# Refining a nanobody against a protein-glutamate methylesterase

The target is a protein-glutamate methylesterase from Thermoanaerobacteraceae, possibly a single domain of the full enzyme.

Target sequence: MKNKCIVLIGSSTGGPRALEYLLSSLPENIGVPFIVVQHMPQKFTSLMAERLDIKCKIKVKEAEDGEVVRSDVAYITPGDKHLLLVKEGDEVKIKLLEQFDSIYKPSIDATFISASKLDSCIIAVILTGMGSDGSKGIRFLKEKKAFIISQDVESSIAKGMPYSAIKTGLVDKILPLDKIPQEIIEKVREFYGNQSIY

The binder is a 117-residue nanobody, which starts as: DVQLVESGGGVVQPGGSLRLSCVASGYTFKDFSMGWYRQAPGKEREKVAHINTAGFAKYADSAKGRFTISRDESKNTVYLQMNSLRPEDTAAYYCRAERGLGALDYWGQGTLVTVSS

Folding the sequences together gives this model.
Amino acid sequence: MKNKCIVLIGSSTGGPRALEYLLSSLPENIGVPFIVVQHMPQKFTSLMAERLDIKCKIKVKEAEDGEVVRSDVAYITPGDKHLLLVKEGDEVKIKLLEQFDSIYKPSIDATFISASKLDSCIIAVILTGMGSDGSKGIRFLKEKKAFIISQDVESSIAKGMPYSAIKTGLVDKILPLDKIPQEIIEKVREFYGNQSIY
Amino acid sequence: DVQLVESGGGVVQPGGSLRLSCVASGYTFKDFSMGWYRQAPGKEREKVAHINTAGFAKYADSAKGRFTISRDESKNTVYLQMNSLRPEDTAAYYCRAERGLGALDYWGQGTLVTVSS
């Protein structure tokens, strides 16, 4: 099975602006997929995906049930669903659920926990938001040696989610928003630098 | 090593069409994003079109609506269909294959397109 790397991003209050900055800062040849969980109603997640697709060099789309996760695509979780990543053969597929045991919809924890069951390299990013969604998922991801980035509290419009993530003691890097894109790029370069195959 | 061989260039009248092909060998084609670039005399090389590993295309403003990039995994080939050609499209056209933020980055030798009346 080929080793794959996947970037997960969770955000809430202030998230759309943060996501726009982060995703529009990525090169078209980033070489990894992005899974985005933004606490937002479904109608607005579809509109956000359309707007981001125009502004970004990578493809941005709302996630569809059953689709294969592909590099250079950012998948926005529909606001009325939970997104799970499921291994199927050599592929990672998206599974959308109507219901999940969480007070949040979409749940960042649901996506993070599902990703912890994969054999993939995981980079997880917690951005601005209220509450603590994502912090439980970080614990599962870290057991599989995921690399965890949190937006710093100073650059966060809403400090709850970054603060909660940082308090776990499991975050590898705490960065202002404007430094996060380059950190992701460097980690992806490290991943590809450790592969010596054609 | 990876090799990229472009073909399909030539001389065409304004308003005409050409289809460029780029055949790739020596690598797992499906893992690479592909692009077409061009360089006119005295100009910097510029991106014309890009198609990622998932088959999604993006275009430079100068190419939108006239050019179409596509890929055929079974033939390890990327295409550029160029319609409604104009004299300003005259350039050497280059195929590019890349993976991993330039960790693997290959260029073809180019094919010349001349649009003149």

Numbering runs sequentially along each chain, without an antibody scheme. The starting site spans the target's Glu28 to Ile30 loop, the stretch from Asp53 to Lys59, the Arg70 to Val73 region and Val188 on a helix. All structures and binding effects here are computed, not observed.

Each step alters the working design, meaning the best so far. Residues belong to the binder unless identified as the target's.

## Step 1: Asn52 to Arg, Leu101 to Glu

Asn52, in CDR2, hydrogen-bonds to the backbone of target Asp72. Leu101, in CDR3, makes a backbone hydrogen bond with target Asn29 and rests against target Ile30 and Val188.

Compared with the working design, this variant shows a large predicted loss of affinity. No reliable binding position emerges, and both changes are dropped. Putting a charged glutamate among greasy side chains is plausibly costly, though the arginine may contribute.

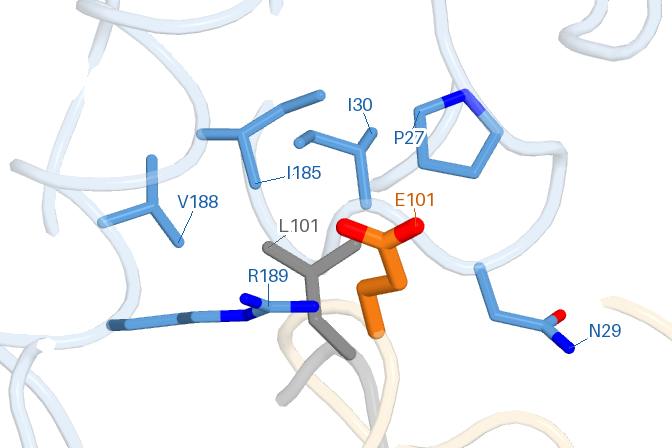
Leu101 to Glu near target Asn29, Ile30 and Val188, with the old side chain gray, the new one orange and target residues blue. Each close-up shows one of several predicted models, with close polar atoms joined by dashes; a bond that most other predictions lack is treated as absent in the text.

## Step 2: Phe56 to Tyr, Leu101 to Val

Phe56, in CDR2, lies against target Lys59 and Val73. Leu101 still touches target Asn29, Ile30 and Val188.

Per the model, the pair probably boosts affinity, and both changes enter the working design. The binder shifts, bringing Tyr56 against target Glu28 and Lys57. Val101 keeps the backbone bond and meets target Ile30, Ile185 and Arg189, while Lys58 loses its salt bridge to target Asp53. A compact hydrophobic residue may seat CDR3 better, but the two effects cannot be separated.

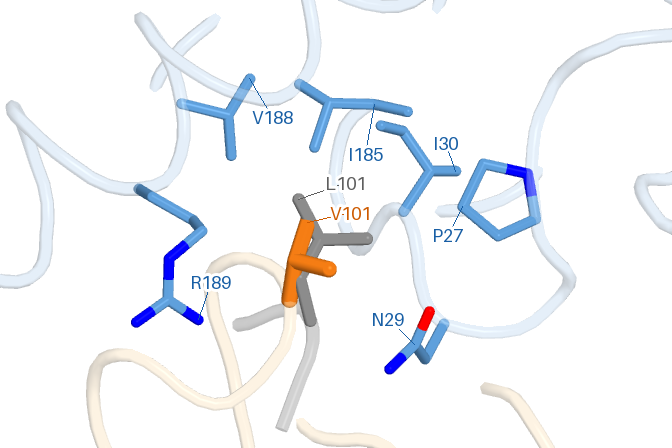
Leu101 to Val, with target Asn29, Ile30, Ile185, Val188 and Arg189.

## Step 3: Thr53 to Tyr, Gly100 to Phe

Thr53, in CDR2, hydrogen-bonds with target Ser71 and Asp72. Gly100, in CDR3, grazes target Ile30, Val188, Arg189 and Tyr192.

The model suggests that these changes leave affinity far lower than before. The variant has no dependable placement and is discarded. Either ring could be too bulky for a spot where a small residue sits close to the target.

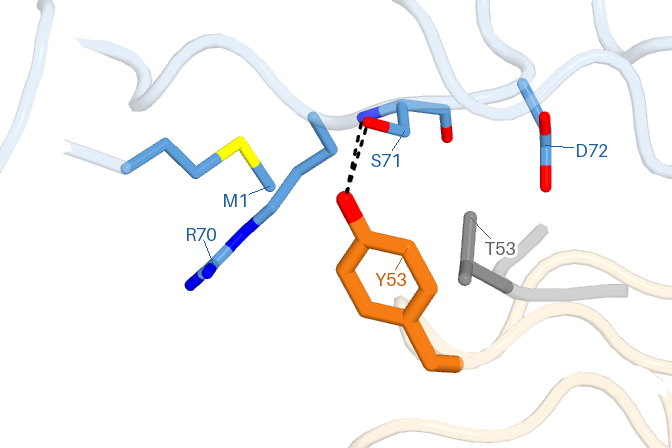
Thr53 to Tyr, with target Arg70, Ser71 and Asp72.

## Step 4: Ser33 to Arg, Tyr56 to Val

Ser33, in CDR1, lightly touches target Glu28, Asn29 and Asp72. Tyr56 leans on target Glu28 and Lys57.

As I read the prediction, this is a large loss for binding, so neither change stays. Arg33 forms a salt bridge with target Glu28, but Val56 makes no lasting contact and Glu98 loses its hydrogen bond to target Asn29. The new charge pair apparently cannot offset the missing ring and the disturbance nearby.

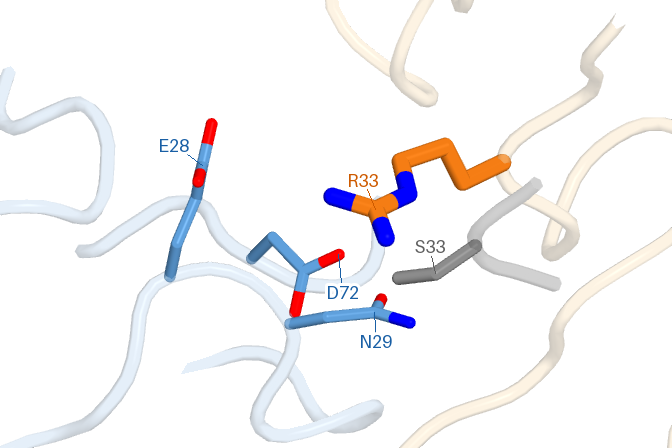
Ser33 to Arg, with target Glu28, Asn29 and Asp72.

## Step 5: Lys30 to Met, Leu104 to Val, Tyr106 to Lys

Lys30, in CDR1, forms a salt bridge with target Glu91. In CDR3, Leu104 touches target Tyr192, and Tyr106 touches target Ile197.

Set against the target, this variant gives a large computed loss in affinity. It finds no convincing position and is set aside. Removing a charge pair while altering two packing residues may be too much at once, but no single cause can be identified.

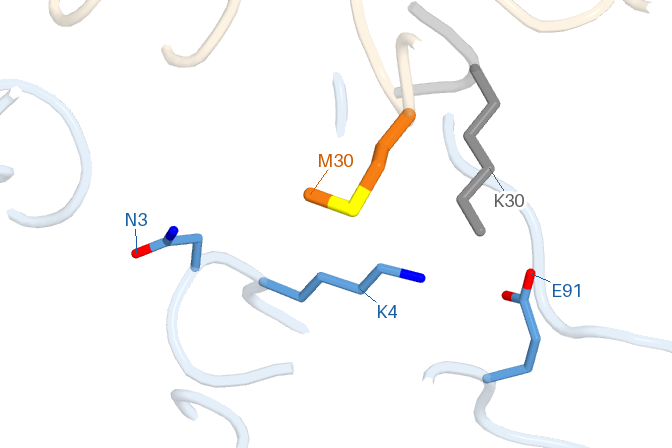
Lys30 to Met near target Lys4 and Glu91, with the variant laid onto the earlier design's pose.

## Step 6: Glu98 to Arg, Tyr106 to Leu

Glu98, in CDR3, hydrogen-bonds to target Asn29. Tyr106 still rests on target Ile197.

The variant is predicted to engage the target more strongly than the working design, and both changes carry forward. Arg98 lies along target Glu28 and Asn29, forming a salt bridge with the former, while Leu106 has no consistent contact. Lys58 regains target Asp53, and Lys30 lets go of target Glu91. Replacing a negative charge with a positive one beside an acidic residue is the likeliest explanation, although it is not tested alone.

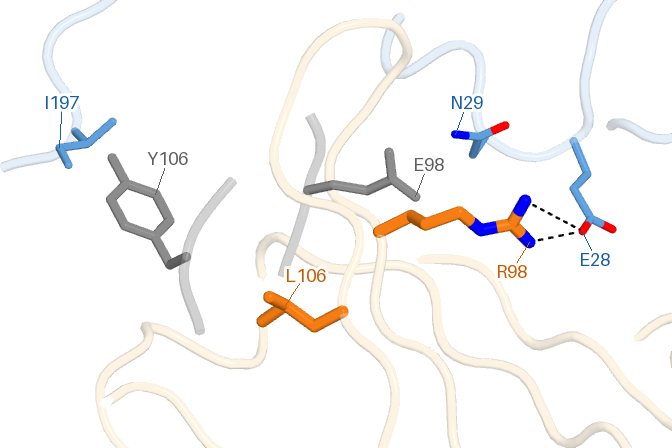
Glu98 to Arg and Tyr106 to Leu, with target Glu28, Asn29 and Ile197.

## Step 7: Ala54 to Asp, Gly100 to Ser

Ala54, in CDR2, touches target Arg70. Gly100 skims target Asn29, Ile30, Gly31 and Tyr192.

Relative to the working design, this binder shows a steep drop in predicted affinity and is not kept. Asp54 gains a salt bridge with target Arg70, and Ser100 meets target Tyr192. However, the binder moves: Arg99 and Ala103 leave that tyrosine, and Asn52 loses its hydrogen bond. Even a small side chain at 100 may disrupt the loop's fit.

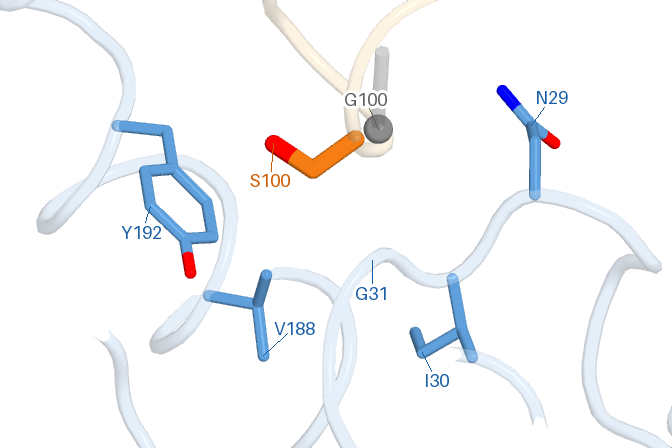
Gly100 to Ser, with target Asn29, Ile30, Gly31 and Tyr192.

## Step 8: Lys58 to Arg

Lys58, in CDR2, forms a salt bridge with target Asp53 and hydrogen-bonds to the backbone of target Asp53, Cys56 and Ile58.

According to the model, this change probably raises affinity, and it joins the working design. Arg58 keeps those bonds and adds one to the backbone of target Lys57. Its broad guanidinium group likely serves this cluster of carbonyl oxygens better than lysine's single amino group. Here the credit belongs to one residue.

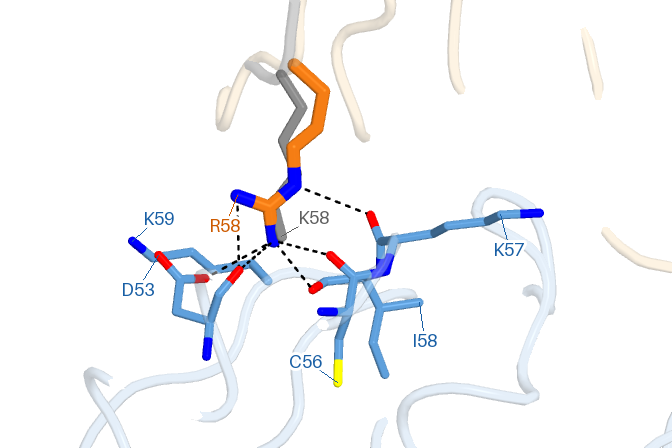
Lys58 to Arg, with target Asp53, Cys56, Lys57 and Ile58.

## Step 9: Arg98 to Gln, Gly100 to Asn

Arg98 pairs with target Glu28, and Gly100 sits lightly against target Asn29 to Gly31 and Tyr192.

The model puts affinity far below where it was, so both changes are rejected. Gln98 touches target Asn29 but cannot make the salt bridge. Asn100 meets target Tyr192, which Ala103 leaves, and Val101 loses its backbone bond to target Ile30 and its contact with target Val188. Lost charge and a crowded loop may both matter.

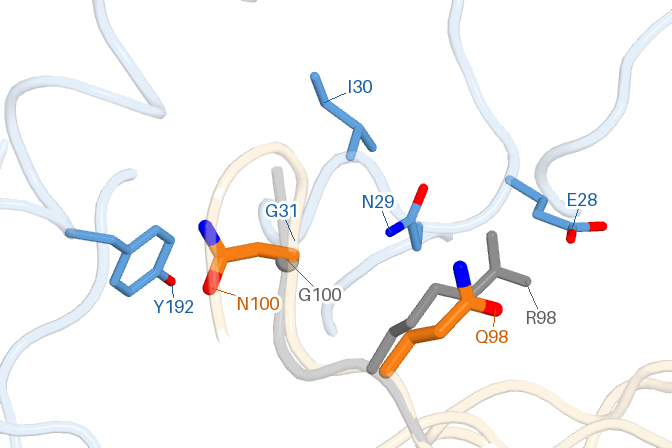
Arg98 to Gln and Gly100 to Asn, with target Glu28, Asn29, Ile30 and Tyr192.

## Step 10: Asn52 to Phe

Asn52 touches target Asp72 and hydrogen-bonds to its backbone.

To my eye, the prediction is roughly a non-event for binding, and the working design keeps Asn52. Phe52 gives up the hydrogen bond but spreads across target Ile58, Lys59 and Asp72. The added packing seems to just about repay the lost polar contact.

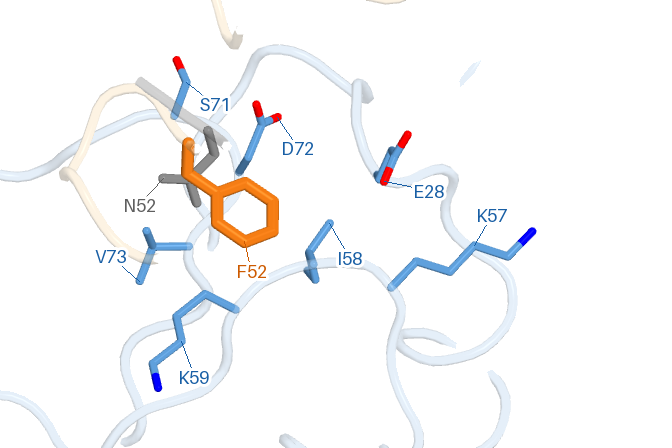
Asn52 to Phe, with target Ile58, Lys59 and Asp72.

## Step 11: Tyr27 to Phe, Asn52 to Phe, Leu104 to Val

Tyr27, in CDR1, and Leu104 have no persistent target contact at this point. Asn52 still holds target Asp72.

For this variant, the computed result is a gain in affinity, and all three changes are adopted. Phe52 covers target Glu28, Ile58, Lys59 and Asp72. Val104 meets target Ile197, while Phe27 brushes target Tyr198, which framework Val2 now packs against. Since Phe52 alone made little difference, the gain probably depends on the new packing at the target's C-terminus or on the combination.

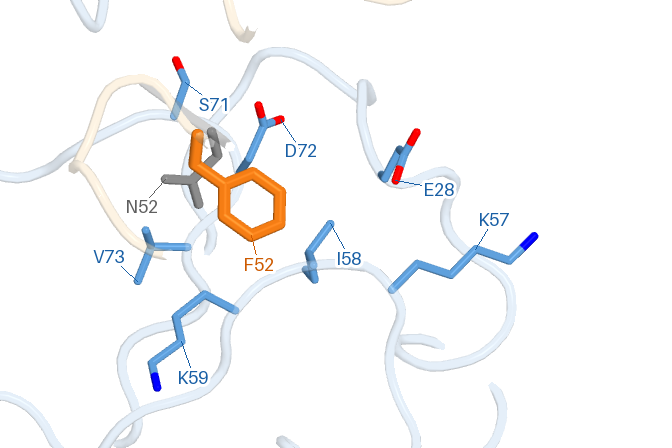
Asn52 to Phe, with target Glu28, Ile58, Lys59 and Asp72.

## Step 12: Val101 to Thr

Val101 makes backbone hydrogen bonds with target Asn29 and Ile30, and packs against both and against target Val188.

The threonine variant is predicted to engage the target far less strongly, so valine stays. Thr101 keeps the bond to target Asn29 but leaves target Ile30 and Val188 for Ile185 and Arg189. Threonine has nearly valine's shape, with a hydroxyl replacing a methyl, so the result suggests that this spot needs a nonpolar side chain.

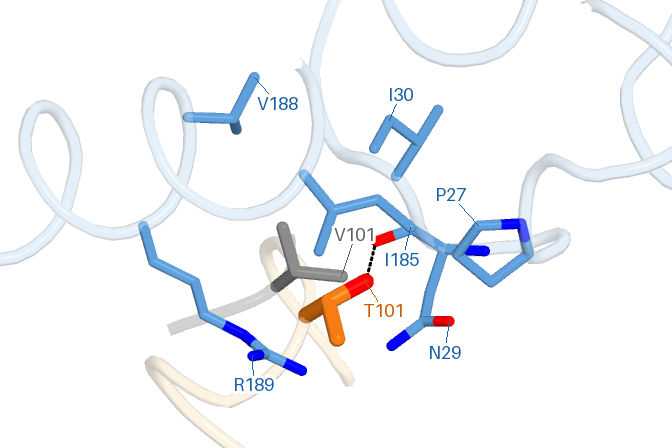
Val101 to Thr, with target Asn29, Ile30, Ile185, Val188 and Arg189.

## Step 13: His50 to Trp, Gly100 to Thr

His50, in CDR2, rests on target Glu28. Gly100 remains in glancing contact with target Asn29 to Gly31 and Tyr192.

Beside the working design, this binder shows a large modelled loss of affinity and is dropped. Trp50 hydrogen-bonds to target Asn29, and Thr100 makes only faint contact. Arg98 loses its salt bridge to target Glu28, and Val2 leaves target Tyr198. Added bulk at either position may displace those interactions.

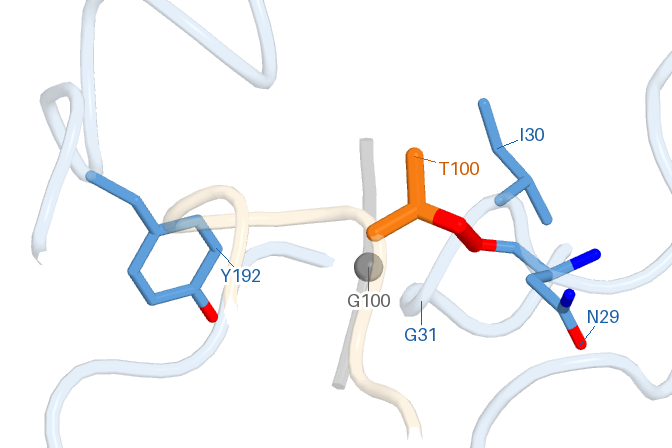
Gly100 to Thr, with target Asn29, Ile30, Gly31 and Tyr192.

## Step 14: Tyr56 to Gln

In the current design, Tyr56 lies against target Lys59 and Val73.

By the model's account, this change probably lowers affinity sharply, and tyrosine is retained. Gln56 touches only target Lys59, and Phe52 loses its own contact with that lysine. A broad ring probably both covers target Val73 and supports neighbouring packing, which would also fit the result with Val56.

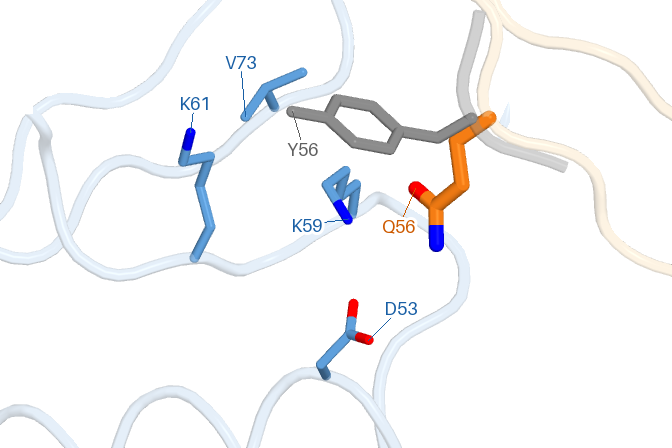
Tyr56 to Gln, with target Lys59 and Val73.

## Step 15: Arg58 to Tyr, Val101 to Asn

Arg58 bonds to target Asp53 and the nearby backbone. Val101 sits against target Asn29, Ile30 and Val188.

The model indicates that affinity ends up far lower than before. No credible binding arrangement appears, and neither change is kept. Tyrosine lacks arginine's charge, and asparagine brings polarity to a hydrophobic spot, so both anchors are probably weakened.

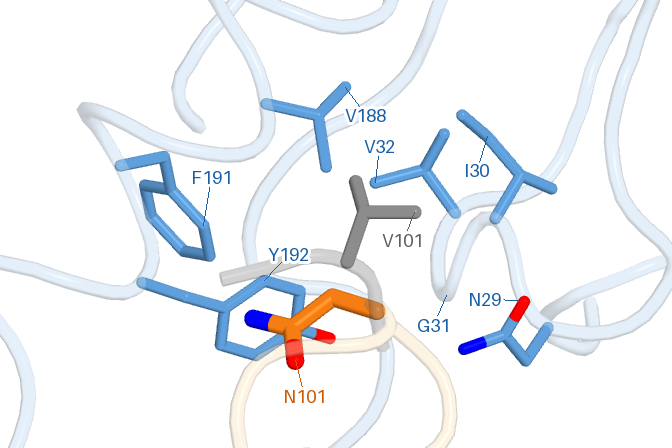
Val101 to Asn near target Asn29, Ile30 and Val188, with the variant laid onto the earlier design's pose.

## Step 16: Ser33 to Asp, Arg58 to Lys

Ser33 grazes target Asn29 and Asp72. Arg58 holds target Asp53 and the backbone from target Cys56 to Ile58.

My reading is that this pair is a predicted loss for binding, and the working design stands. Asp33 lands near the like-charged target Asp72, and Lys58 lacks the backbone bond to target Lys57. Both plausibly cost something, despite a new hydrogen bond from framework Tyr37 to target Glu28.

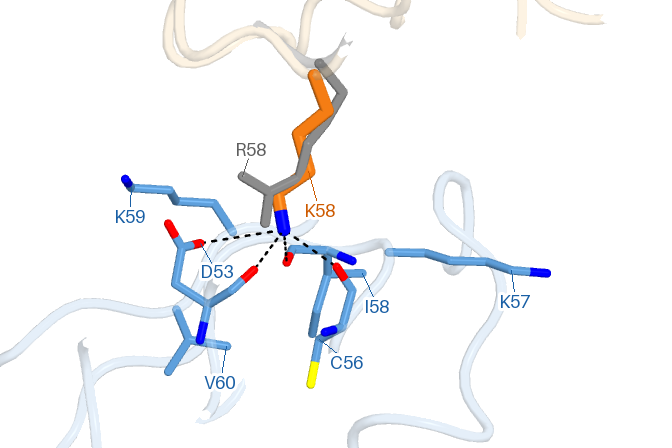
Arg58 to Lys, with target Asp53, Cys56, Lys57 and Ile58.

## The resulting design

The best design is the one from step 11: DVQLVESGGGVVQPGGSLRLSCVASGFTFKDFSMGWYRQAPGKEREKVAHIFTAGYARYADSAKGRFTISRDESKNTVYLQMNSLRPEDTAAYYCRARRGVGAVDLWGQGTLVTVSS

It carries Phe27, Phe52, Tyr56, Arg58, Arg98, Val101, Val104 and Leu106. It is predicted to bind far better than the starting nanobody, with a confidently modelled interface.

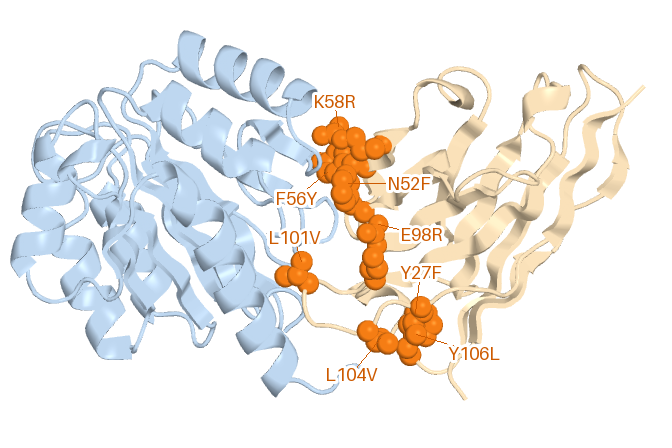
The final complex, with the target pale blue, the binder pale orange and side chains that differ from the start as orange spheres.

## What this target wants

The predictions favor positive charges facing two acidic spots. Arg58 suits target Asp53 and the neighbouring backbone, while Arg98 and framework Lys47 pair with target Glu28.

They also favor a compact nonpolar residue at 101, against target Ile30 and Val188, and an aromatic ring at 56, over target Lys59 and Val73. Position 52 tolerates asparagine or phenylalanine. Arg99, Ala103, Val104 and Val2 extend the interface across target Tyr192, Ile197 and Tyr198.

The clearest things to avoid are polar side chains at 101 and loss of the ring at 56. Gly100 and Ser33 are best left alone: every replacement comes with a predicted loss, though always alongside another change. Finally, the predictions do not favor adding a salt bridge when the surrounding fit suffers.